# Side-chain replacements in a nanobody against ribosomal protein uL18

The target was large ribosomal subunit protein uL18.

Target sequence: MNKLSSNSGRIQRKRRVRAKISGTASRPRLAVFKSLKSIYAQVIDDTIGKTLASAKLSDLKKASNTVDGAKQVGKLIAEKCIALKIVSVTYDRAGYRYHGKVKALAEGAREGGLQF

Starting nanobody, numbered sequentially along the chain: QVQLQESGGGLVQAGGSLRLSCAASGRTSSILLTGWYRQAPGKEREFVATIFPVGTTYYADSVKGRFTISRDNAKNTVYLQMNSLKPEDTAVYYCAAVLRPTRRSIYDASFYQYWGQGTQVTVSS

Computed backbone of the complex, before any changes:
Amino acid sequence: MNKLSSNSGRIQRKRRVRAKISGTASRPRLAVFKSLKSIYAQVIDDTIGKTLASAKLSDLKKASNTVDGAKQVGKLIAEKCIALKIVSVTYDRAGYRYHGKVKALAEGAREGGLQF
Amino acid sequence: QVQLQESGGGLVQAGGSLRLSCAASGRTSSILLTGWYRQAPGKEREFVATIFPVGTTYYADSVKGRFTISRDNAKNTVYLQMNSLKPEDTAVYYCAAVLRPTRRSIYDASFYQYWGQGTQVTVSS
């Protein structure tokens, strides 16, 4: 399977999502990034171009690049947001389909108290 | 629908240690955050420490390095290990929990929805 072909389709979807989704201070953007080796999340205030919080697998005591690991990353980004008085976000799938690790991260973030 | 019960308070000499426990019952799987507050006579209730389910912890500057908050999920219990105690630590210590977060600060008592009855800690000079 041609990785560049799959990645190119994702990049186009990412650009379209970004055109319609923008984060603010009161409702920042929860963006997901997935690679072959990891998954991580950022919470971004697009009005000032600042990453307010981030979470990745290596921030966790014992987490693997699995659906369960992605869920734990989701819970962790939610905890960091709540510590910053952020309870509402807009989810940016970054062109990924909503299933697997991307879905698990979102579910973890919701279980951790974020609303979206 | 969550009940919190503190224990482990008492009288201790300055420089000593105490371990407080906060046992939770009821809808414990719904608890998002558990923390400790304290109230000295004539003062407002003040933040001491809080812990998230993943294990992330936050402390008041006045107790940082001396107090350690920890959690035993199997027992639905949160602990506050208090070392190097000072007379200024004398207070009623309250356990607090929240199920649904708000946009309030986690350091603000109004963030927490459920409170225990409190346990007295007295540190003699």
């Amino acid at each position: 399977m041609n990785k560049l072909s799959s990645n190119s389709g994702r990049i186009q979807r990412k650009r379209r999502v970004r055109a319609k989704i923008s984060g603010t201070a009161s409702r920042p953007r929860l963006a997901v990034f997935k690679s072959l080796k990891s998954i991580y999340a950022q919470v971004i205030d697009d009005t000032i171009g600042k990453t307010l919080a981030s979470a990745k697998l290596s921030d966790l005591k014992k987490a693997s690049n699995t659906v369960d690991g992605a869920k734990q990353v989701g819970k962790l980004i939610a905890e960091k947001c709540i510590a910053l008085k952020i309870v509402s976000v807009t989810y940016d799938r970054a062109g990924y389909r909503y299933h697997g690790k991307v879905k698990a991260l979102a579910e973890g973030a919701r279980e951790g108290g974020l609303q979206f | 629908q969550v009940q919190l019960q503190e224990s482990g308070g008492g009288l201790v000499q300055a420089g000593g240690s105490l371990r407080l426990s906060c046992a939770a019952s009821g809808r414990t799987s719904s608890i998002l955050l558990t923390g400790w507050y304290r109230q000295a006579p004539g003062k407002e209730r003040e933040f001491v420490a809080t812990i998230f389910p993943v294990g992330t912890t936050y402390y008041a500057d006045s107790v940082k390095g001396r107090f350690t908050i920890s959690r035993d999920n199997a027992k639905n219990t949160v602990y506050l290990q208090m070392n190097s105690l000072k007379p200024e630590d004398t207070a009623v210590y309250y356990c607090a929990a929240v199920l649904r977060p708000t946009r309030r600060s986690i350091y603000d008592a109004s963030f927490y929805q459920y409170w225990g009855q409190g346990t007295q800690v007295t540190v003699s000079s």

All structures and binding effects described here were predicted by computation, and none was measured.

## 1. F52K/T56N

With F52K/T56N, both in CDR2, computed binding went down sharply from the starting design. Originally, binder Phe52 lay against target Glu79 and Ile82, and binder Thr56 hydrogen-bonded to Glu79. The mutant could not be placed reliably on the target. Putting a charge beside the nonpolar Ile82 may have been costly, though the two replacements were not separated.

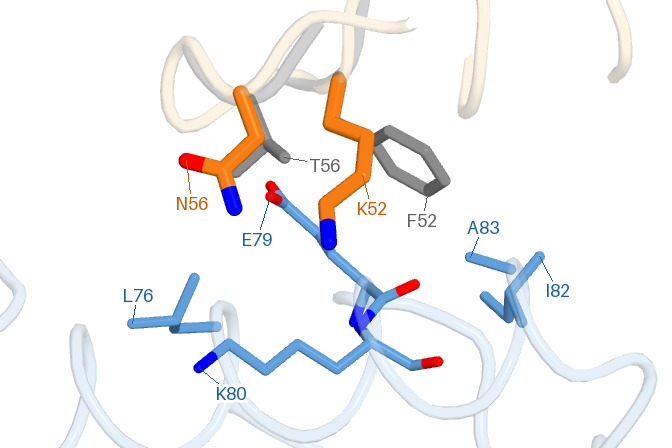
F52K/T56N laid onto the earlier pose, with old side chains in gray, new ones in orange, and target residues including Glu79 and Ile82 in blue. In every panel, a dashed line is a polar contact in that particular model; only those that persist from model to model count as bonds in the text.

## 2. T56L

T56L alone was predicted to improve binding over the starting design. The binder gave up the threonine's hydrogen bond to target Glu79, and Leu56 instead rested against Leu76, Glu79 and Lys80 on the target helix. Binder Leu32 also gained contact with target Ile82, and binder Val54 with target Leu76.

Glutamate and lysine have charged tips but hydrocarbon stems, which can form a nonpolar patch with a neighboring leucine. Covering this patch was apparently worth more than a hydrogen bond that water could also supply. The mutant became the running best.

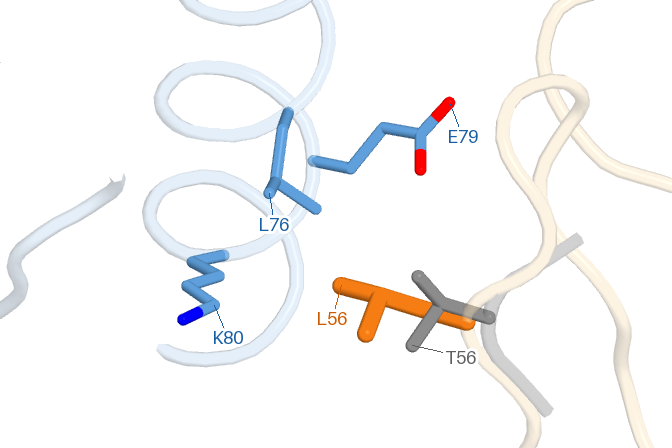
T56L beside target Leu76, Glu79 and Lys80.

## 3. T34M/L56T/V98A/S110D

The T34M/L56T/V98A/S110D mutant came out behind the running best in the prediction. Binder Thr56 recovered its hydrogen bond to target Glu79, but the leucine's broader packing was gone, as was the contact between binder Val54 and target Leu76. Binder positions 34, 98 and 110 had no consistent contact before or after. Undoing T56L was the likeliest cause, although indirect effects of the other replacements remained possible.

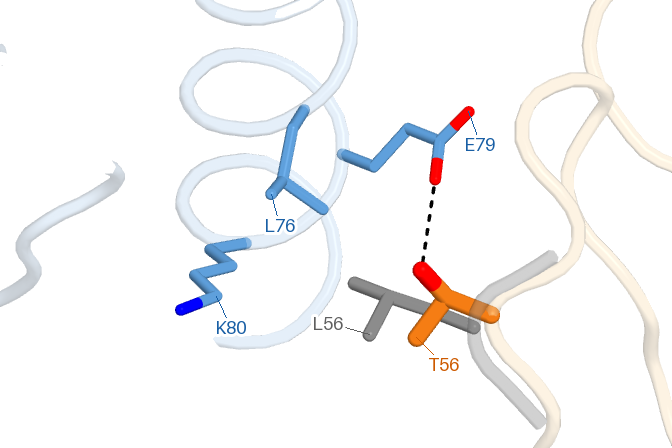
L56T with target Leu76, Glu79 and Lys80.

## 4. L56I/Y58V

L56I/Y58V was predicted to bind far worse. In the running best, binder Leu56 covered target Leu76, Glu79 and Lys80, while binder Tyr58 lay on target Ala83. No dependable binding geometry emerged for the mutant. Both new residues were hydrophobic, so shape may have been the difficulty: isoleucine branches closer to the backbone than leucine, and valine has much less reach than tyrosine.

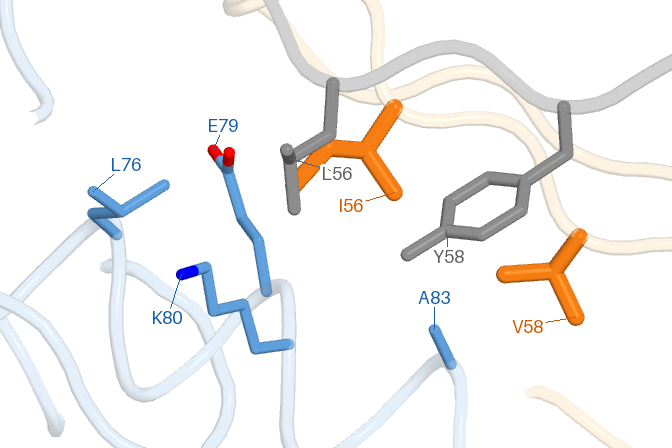
L56I/Y58V near target Leu76, Glu79, Lys80 and Ala83.

## 5. V54L/P101A/A109P/Q113N

Computed binding went up with V54L/P101A/A109P/Q113N. In CDR2, binder Leu54 kept the valine's contacts with target Lys75, Leu76 and Glu79, including the backbone hydrogen bond to Glu79. In CDR3, binder Pro101 had touched target Ile82, Val87 and Gly113, whereas the smaller Ala101 retained only Ile82. Binder positions 109 and 113 made no lasting contact in either design.

The longer leucine may have fitted the helix more snugly, but no new contact explained the gain, and no single replacement could be credited. All four joined Leu56 in the running best.

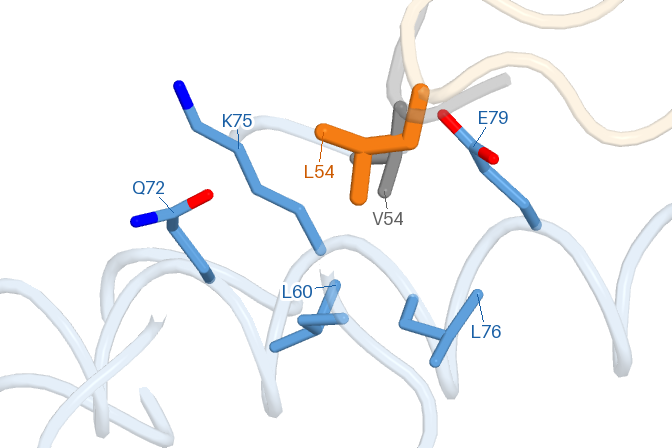
V54L among target Leu60, Gln72, Lys75, Leu76 and Glu79.

## 6. P53R/A101G/R103K/P109E

P53R/A101G/R103K/P109E was predicted to impair binding severely. Without the alanine methyl group, binder Gly101 only grazed target Ile82 and Val87. Binder Lys103 still lay against Val87 but lacked the arginine's hydrogen bond to the backbone of target Ser26, and binder Leu32 lost contact with target Gly112. Binder position 53 stayed marginal to the interface, and 109 stayed out of it. Several small losses, perhaps with a more flexible CDR3, may have added up.

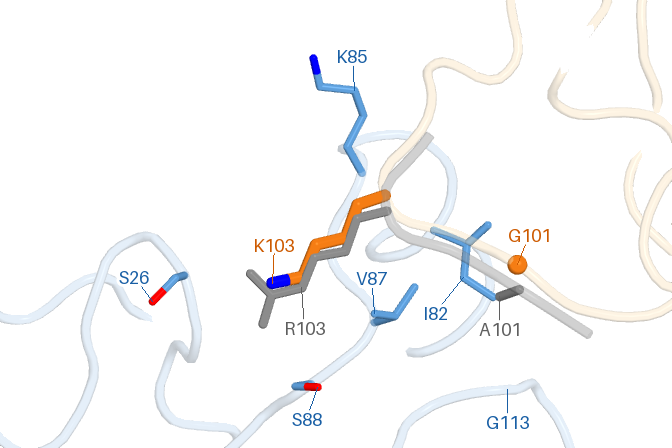
R103K/A101G with target Ser26, Ile82, Val87 and nearby residues.

## 7. L54H

The single replacement L54H sent computed binding down steeply. Binder His54 kept the backbone hydrogen bond to target Glu79, added a side-chain hydrogen bond to it, and still packed against Lys75 and Glu79. However, it lost target Leu76. As at binder position 56, nonpolar contact with Leu76 seemed more valuable than a polar bond to Glu79, possibly because a polar side chain must shed water to enter the interface.

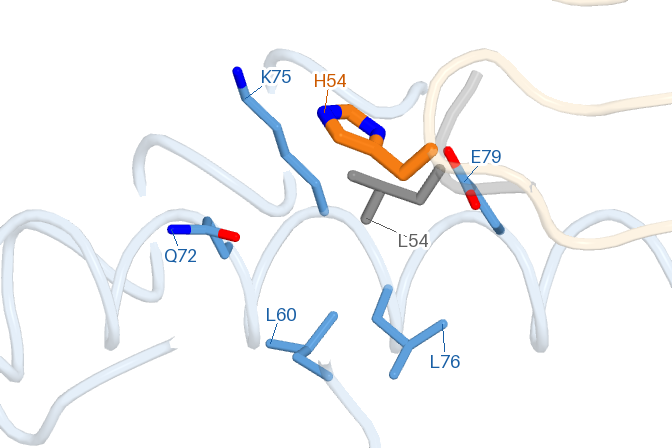
L54H facing target Lys75, Leu76 and Glu79.

## 8. G55I/Y58I/R103W/F111R

G55I/Y58I/R103W/F111R came out far behind in the prediction. In the running best, binder Tyr58 met target Ala83, binder Arg103 reached target Ser26 and Val87, and binder Phe111 leaned on target Ile82. Binder Gly55 only skimmed target Glu79. The mutant's placement was too uncertain to assign contacts. Exchanging an aromatic ring for a charge beside Ile82 was one plausible cause among several.

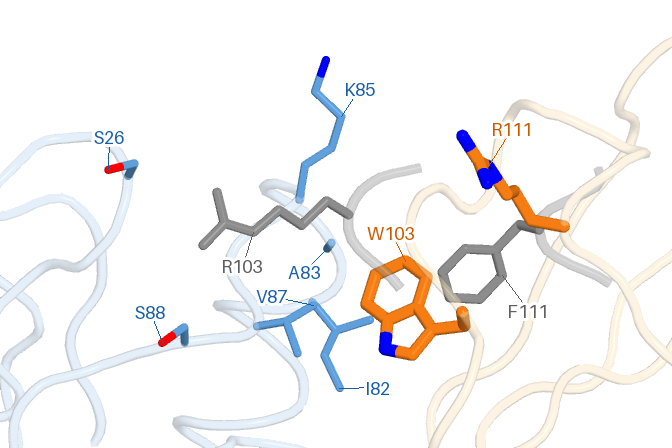
R103W/F111R laid onto the earlier pose, near target Ser26, Ile82, Ala83 and Val87.

## 9. F52Y/S105Y

For F52Y/S105Y, the prediction was much worse binding. Binder Phe52 had been nestled against target Glu79, Ile82 and Ala83, while binder Ser105 scarcely reached target Lys85. The mutant gave no trustworthy complex. Tyrosine adds only a hydroxyl to phenylalanine, but that group needs room and a polar partner, which this site may have lacked. The added bulk at binder position 105 could equally have interfered.

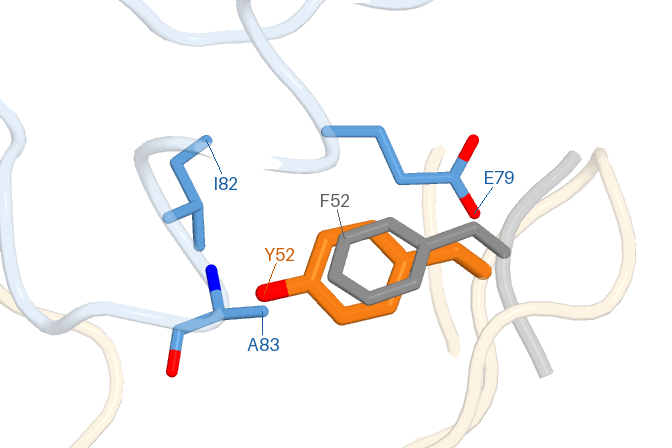
F52Y beside target Glu79, Ile82 and Ala83.

## 10. G55D

G55D left computed binding about the same. Binder Gly55 had brushed target Glu79, and Asp55 made no persistent contact with the target. The carboxylate probably remained in solvent, which would explain why a charge was tolerated between the binder's Leu54 and Leu56. The replacement was not carried forward.

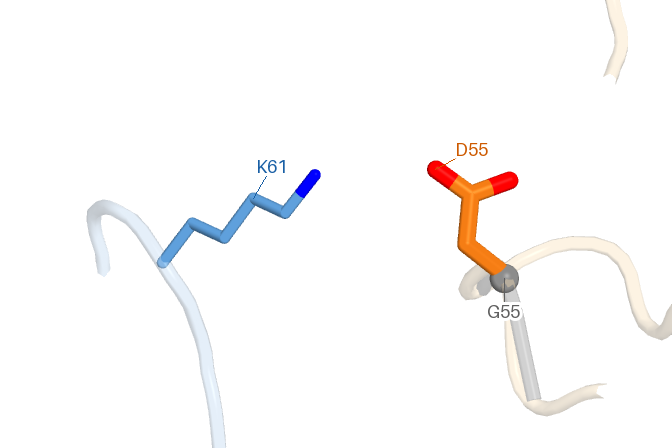
G55D shown with target Lys61.

## 11. L32H

L32H, in CDR1, was predicted to bind worse. Like the leucine, binder His32 touched target Ile82 and Gly112, and it added a hydrogen bond to the Gly112 backbone. Elsewhere, binder Arg103 lost its hydrogen bond to the backbone of target Ser26. The new bond apparently did not make up for that loss, or for the cost of setting a polar ring against Ile82. Leu32 was kept.

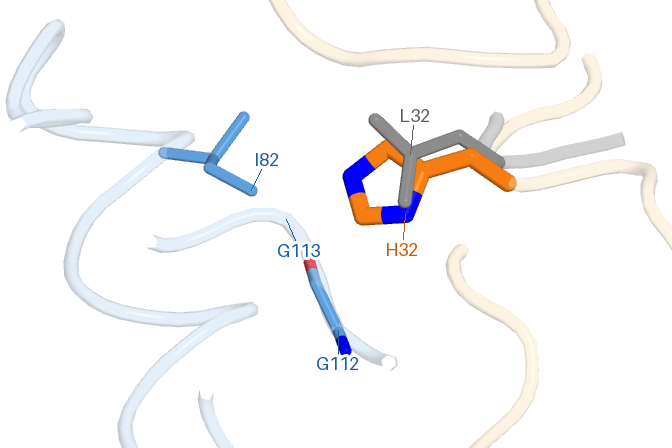
L32H next to target Ile82, Gly112 and Gly113.

## 12. F52K/L54F/L56F/R104S

Computed binding went far down with F52K/L54F/L56F/R104S. Binder Phe52, Leu54 and Leu56 had together covered one face of the target helix from Lys75 to Ala83, whereas binder Arg104 made only glancing contact with target Lys85. No convincing arrangement was found for the mutant. A new charge and two larger rings may have spoiled the fit of CDR2, but their individual effects were unknown.

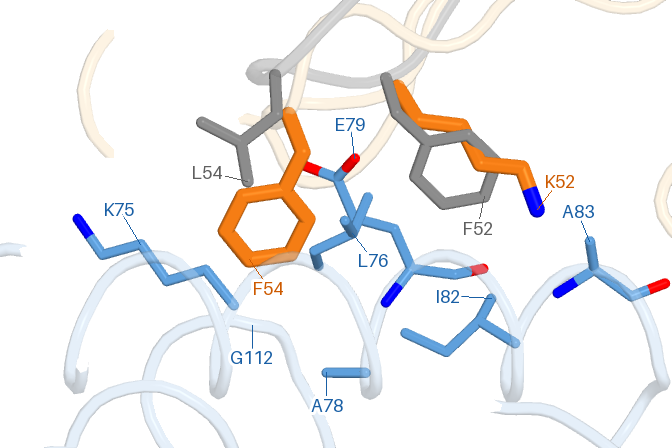
L54F/F52K laid onto the earlier pose, alongside target Lys75, Leu76, Glu79 and Ile82.

## 13. P53V/S110R

P53V/S110R came out ahead in the prediction. Binder Pro53 had hardly touched target Glu79, whereas Val53 formed a backbone hydrogen bond to it. Binder position 110 had no stable contact as either serine or arginine. Meanwhile, binder Leu32 traded its contact with target Ile82 for one with Gly113.

Proline has no backbone amide hydrogen, so replacing it plausibly supplied a donor for the Glu79 carboxylate without sacrificing a nonpolar side chain. A contribution from Arg110 could not be excluded, and both replacements entered the running best.

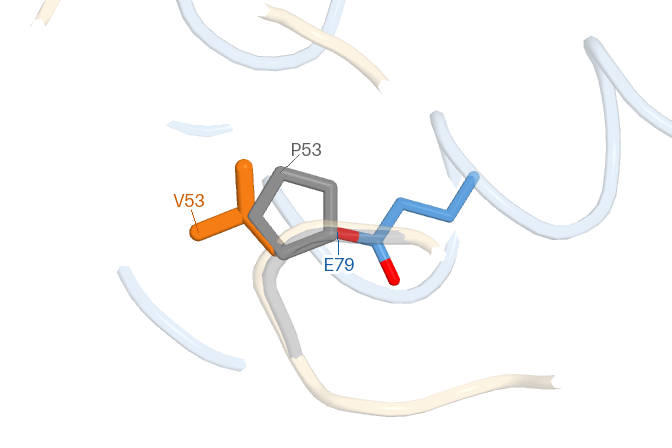
P53V beside target Glu79.

## 14. F52K/A101Y

Against the updated running best, F52K/A101Y was predicted to impair binding greatly. Binder Phe52 and Ala101 had both pressed on target Ile82, with the phenylalanine also meeting Glu79 and Ala83. The mutant had no well-defined position on the target. Charge from CDR2, crowding from CDR3, or both could have disrupted the packing around Ile82.

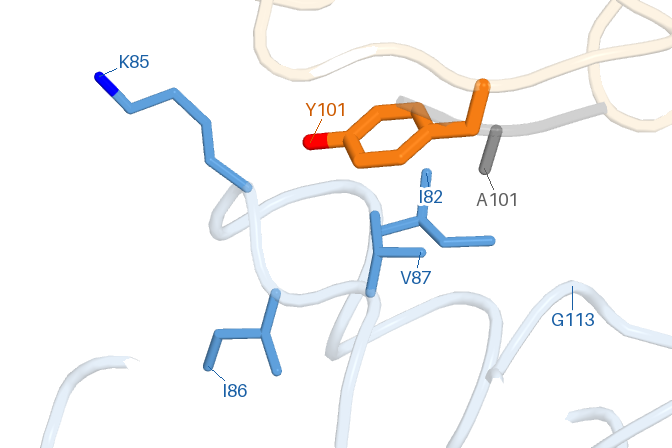
A101Y laid onto the earlier pose, near target Ile82, Val87 and Gly113.

## 15. F52D/L54Y/T102D/S105N

The F52D/L54Y/T102D/S105N mutant was predicted to bind much worse. Binder Phe52 and Leu54 had sat on the target helix, while binder Thr102 and Ser105 only brushed target Val87 and Lys85, respectively. The new complex was too uncertain to interpret. Aspartate at binder position 52 removed an aromatic surface and might have repelled target Glu79, though the other replacements could also have mattered.

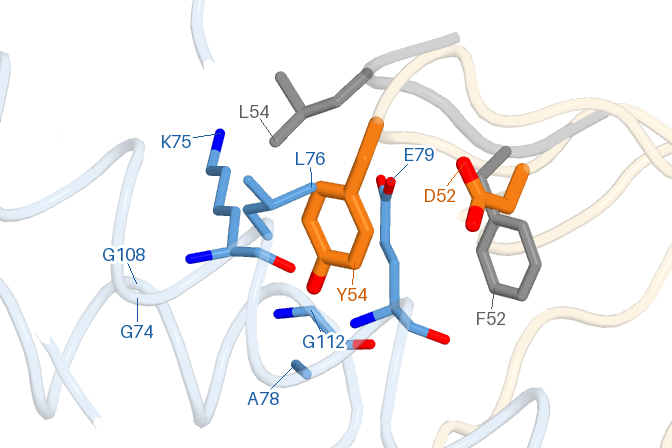
L54Y/F52D laid onto the earlier pose, with target Lys75, Leu76, Glu79 and Gly112.

## 16. F52M/Y58M/S105W/I106M

With F52M/Y58M/S105W/I106M, computed binding went down by a wide margin. Binder Phe52, Tyr58 and Ile106 had clustered around target Ile82 and Ala83, with binder Ser105 at the fringe near target Lys85. The mutant settled into no credible pose. Methionine is nonpolar but flexible, and may have been a poor substitute for rigid rings and a branched side chain. The bulky tryptophan was another possible cause.

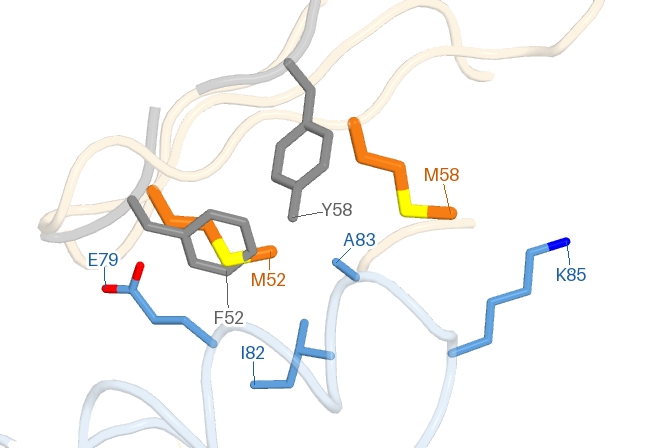
F52M/Y58M near target Glu79, Ile82, Ala83 and Lys85.

## 17. F52V/L54R/L56Y/I106L

F52V/L54R/L56Y/I106L came out far behind the running best in the prediction, and the nanobody sat differently on the target. Binder Val52 kept only target Ile82, and binder Arg54 had no regular partner. Binder Tyr56 lay on target Glu111 instead of Leu76, Glu79 and Lys80. Binder position 106 exchanged packing on target Ile82 and Ala83 for a backbone hydrogen bond to Ser26. The new contacts seemed poor compensation for the lost hold on the helix.

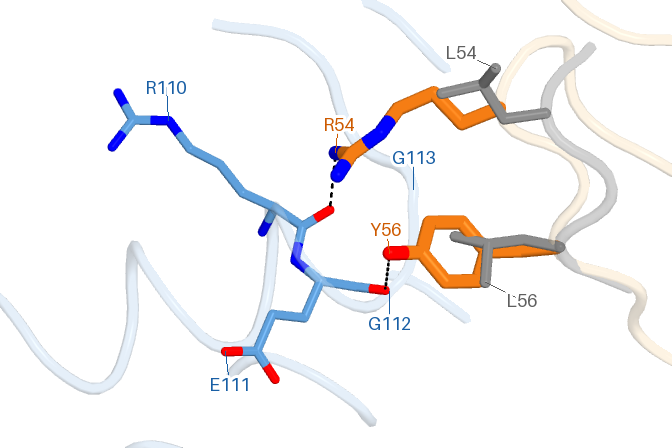
L54R/L56Y with the old binder laid onto the new pose, near target Arg110, Glu111, Gly112 and Gly113.

## 18. L56K/A101L

L56K/A101L was predicted to impair binding heavily. Binder Leu56 had covered target Leu76, Glu79 and Lys80, and binder Ala101 had fitted against target Ile82. No reliable model of the mutant complex was obtained. Although lysine could in principle pair with Glu79, it would also bring a charge near Leu76 and the like-charged Lys80. Leucine may also have been too large for binder position 101. Neither replacement was kept.

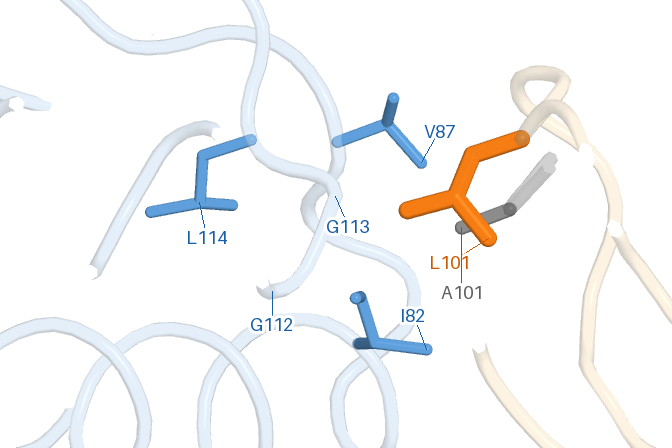
A101L among target Ile82, Val87, Gly112, Gly113 and Leu114.

## The final design and what the predictions favored

The best design overall was mutant 13, which carried P53V/V54L/T56L/P101A/A109P/S110R/Q113N. It was predicted to bind far better than the starting nanobody, and its interface was modelled with confidence.

Final sequence: QVQLQESGGGLVQAGGSLRLSCAASGRTSSILLTGWYRQAPGKEREFVATIFVLGLTYYADSVKGRFTISRDNAKNTVYLQMNSLKPEDTAVYYCAAVLRATRRSIYDPRFYNYWGQGTQVTVSS

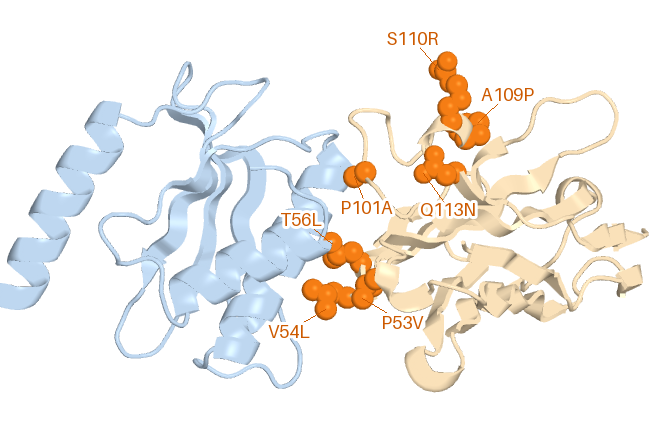
The whole final complex, with the target in pale blue, the binder in pale orange, and side chains that differ from the start as orange spheres.

The predictions favored a closely fitted nonpolar surface along the target helix from Lys75 to Ala83. Leucines at binder positions 54 and 56 covered target Leu76 and the neighboring charged residues, and single replacements supported both choices. Target Glu79 was best served by backbone hydrogen bonds from binder positions 53 and 54, which argued against proline at 53.

Around target Ile82 and Ala83, the favored binder had aromatic Phe52, Tyr58 and Phe111, branched Ile106 and small Ala101. Every mutant that replaced Phe52 was predicted to bind far worse, although none of these positions was changed alone. At the edges, binder Leu32 lay on target Gly112 and Gly113, and binder Arg103 on target Val87. The earlier hydrogen bond to target Ser26 was not among the final contacts, so it appeared dispensable.

The predictions disfavored trading nonpolar side chains for side-chain hydrogen bonds at binder positions 32, 54 and 56. On the less direct evidence of combined replacements, they also disfavored charges at 52, 54 and 56, bulky residues at 101, and loss of the aromatic rings around target Ile82 and Ala83.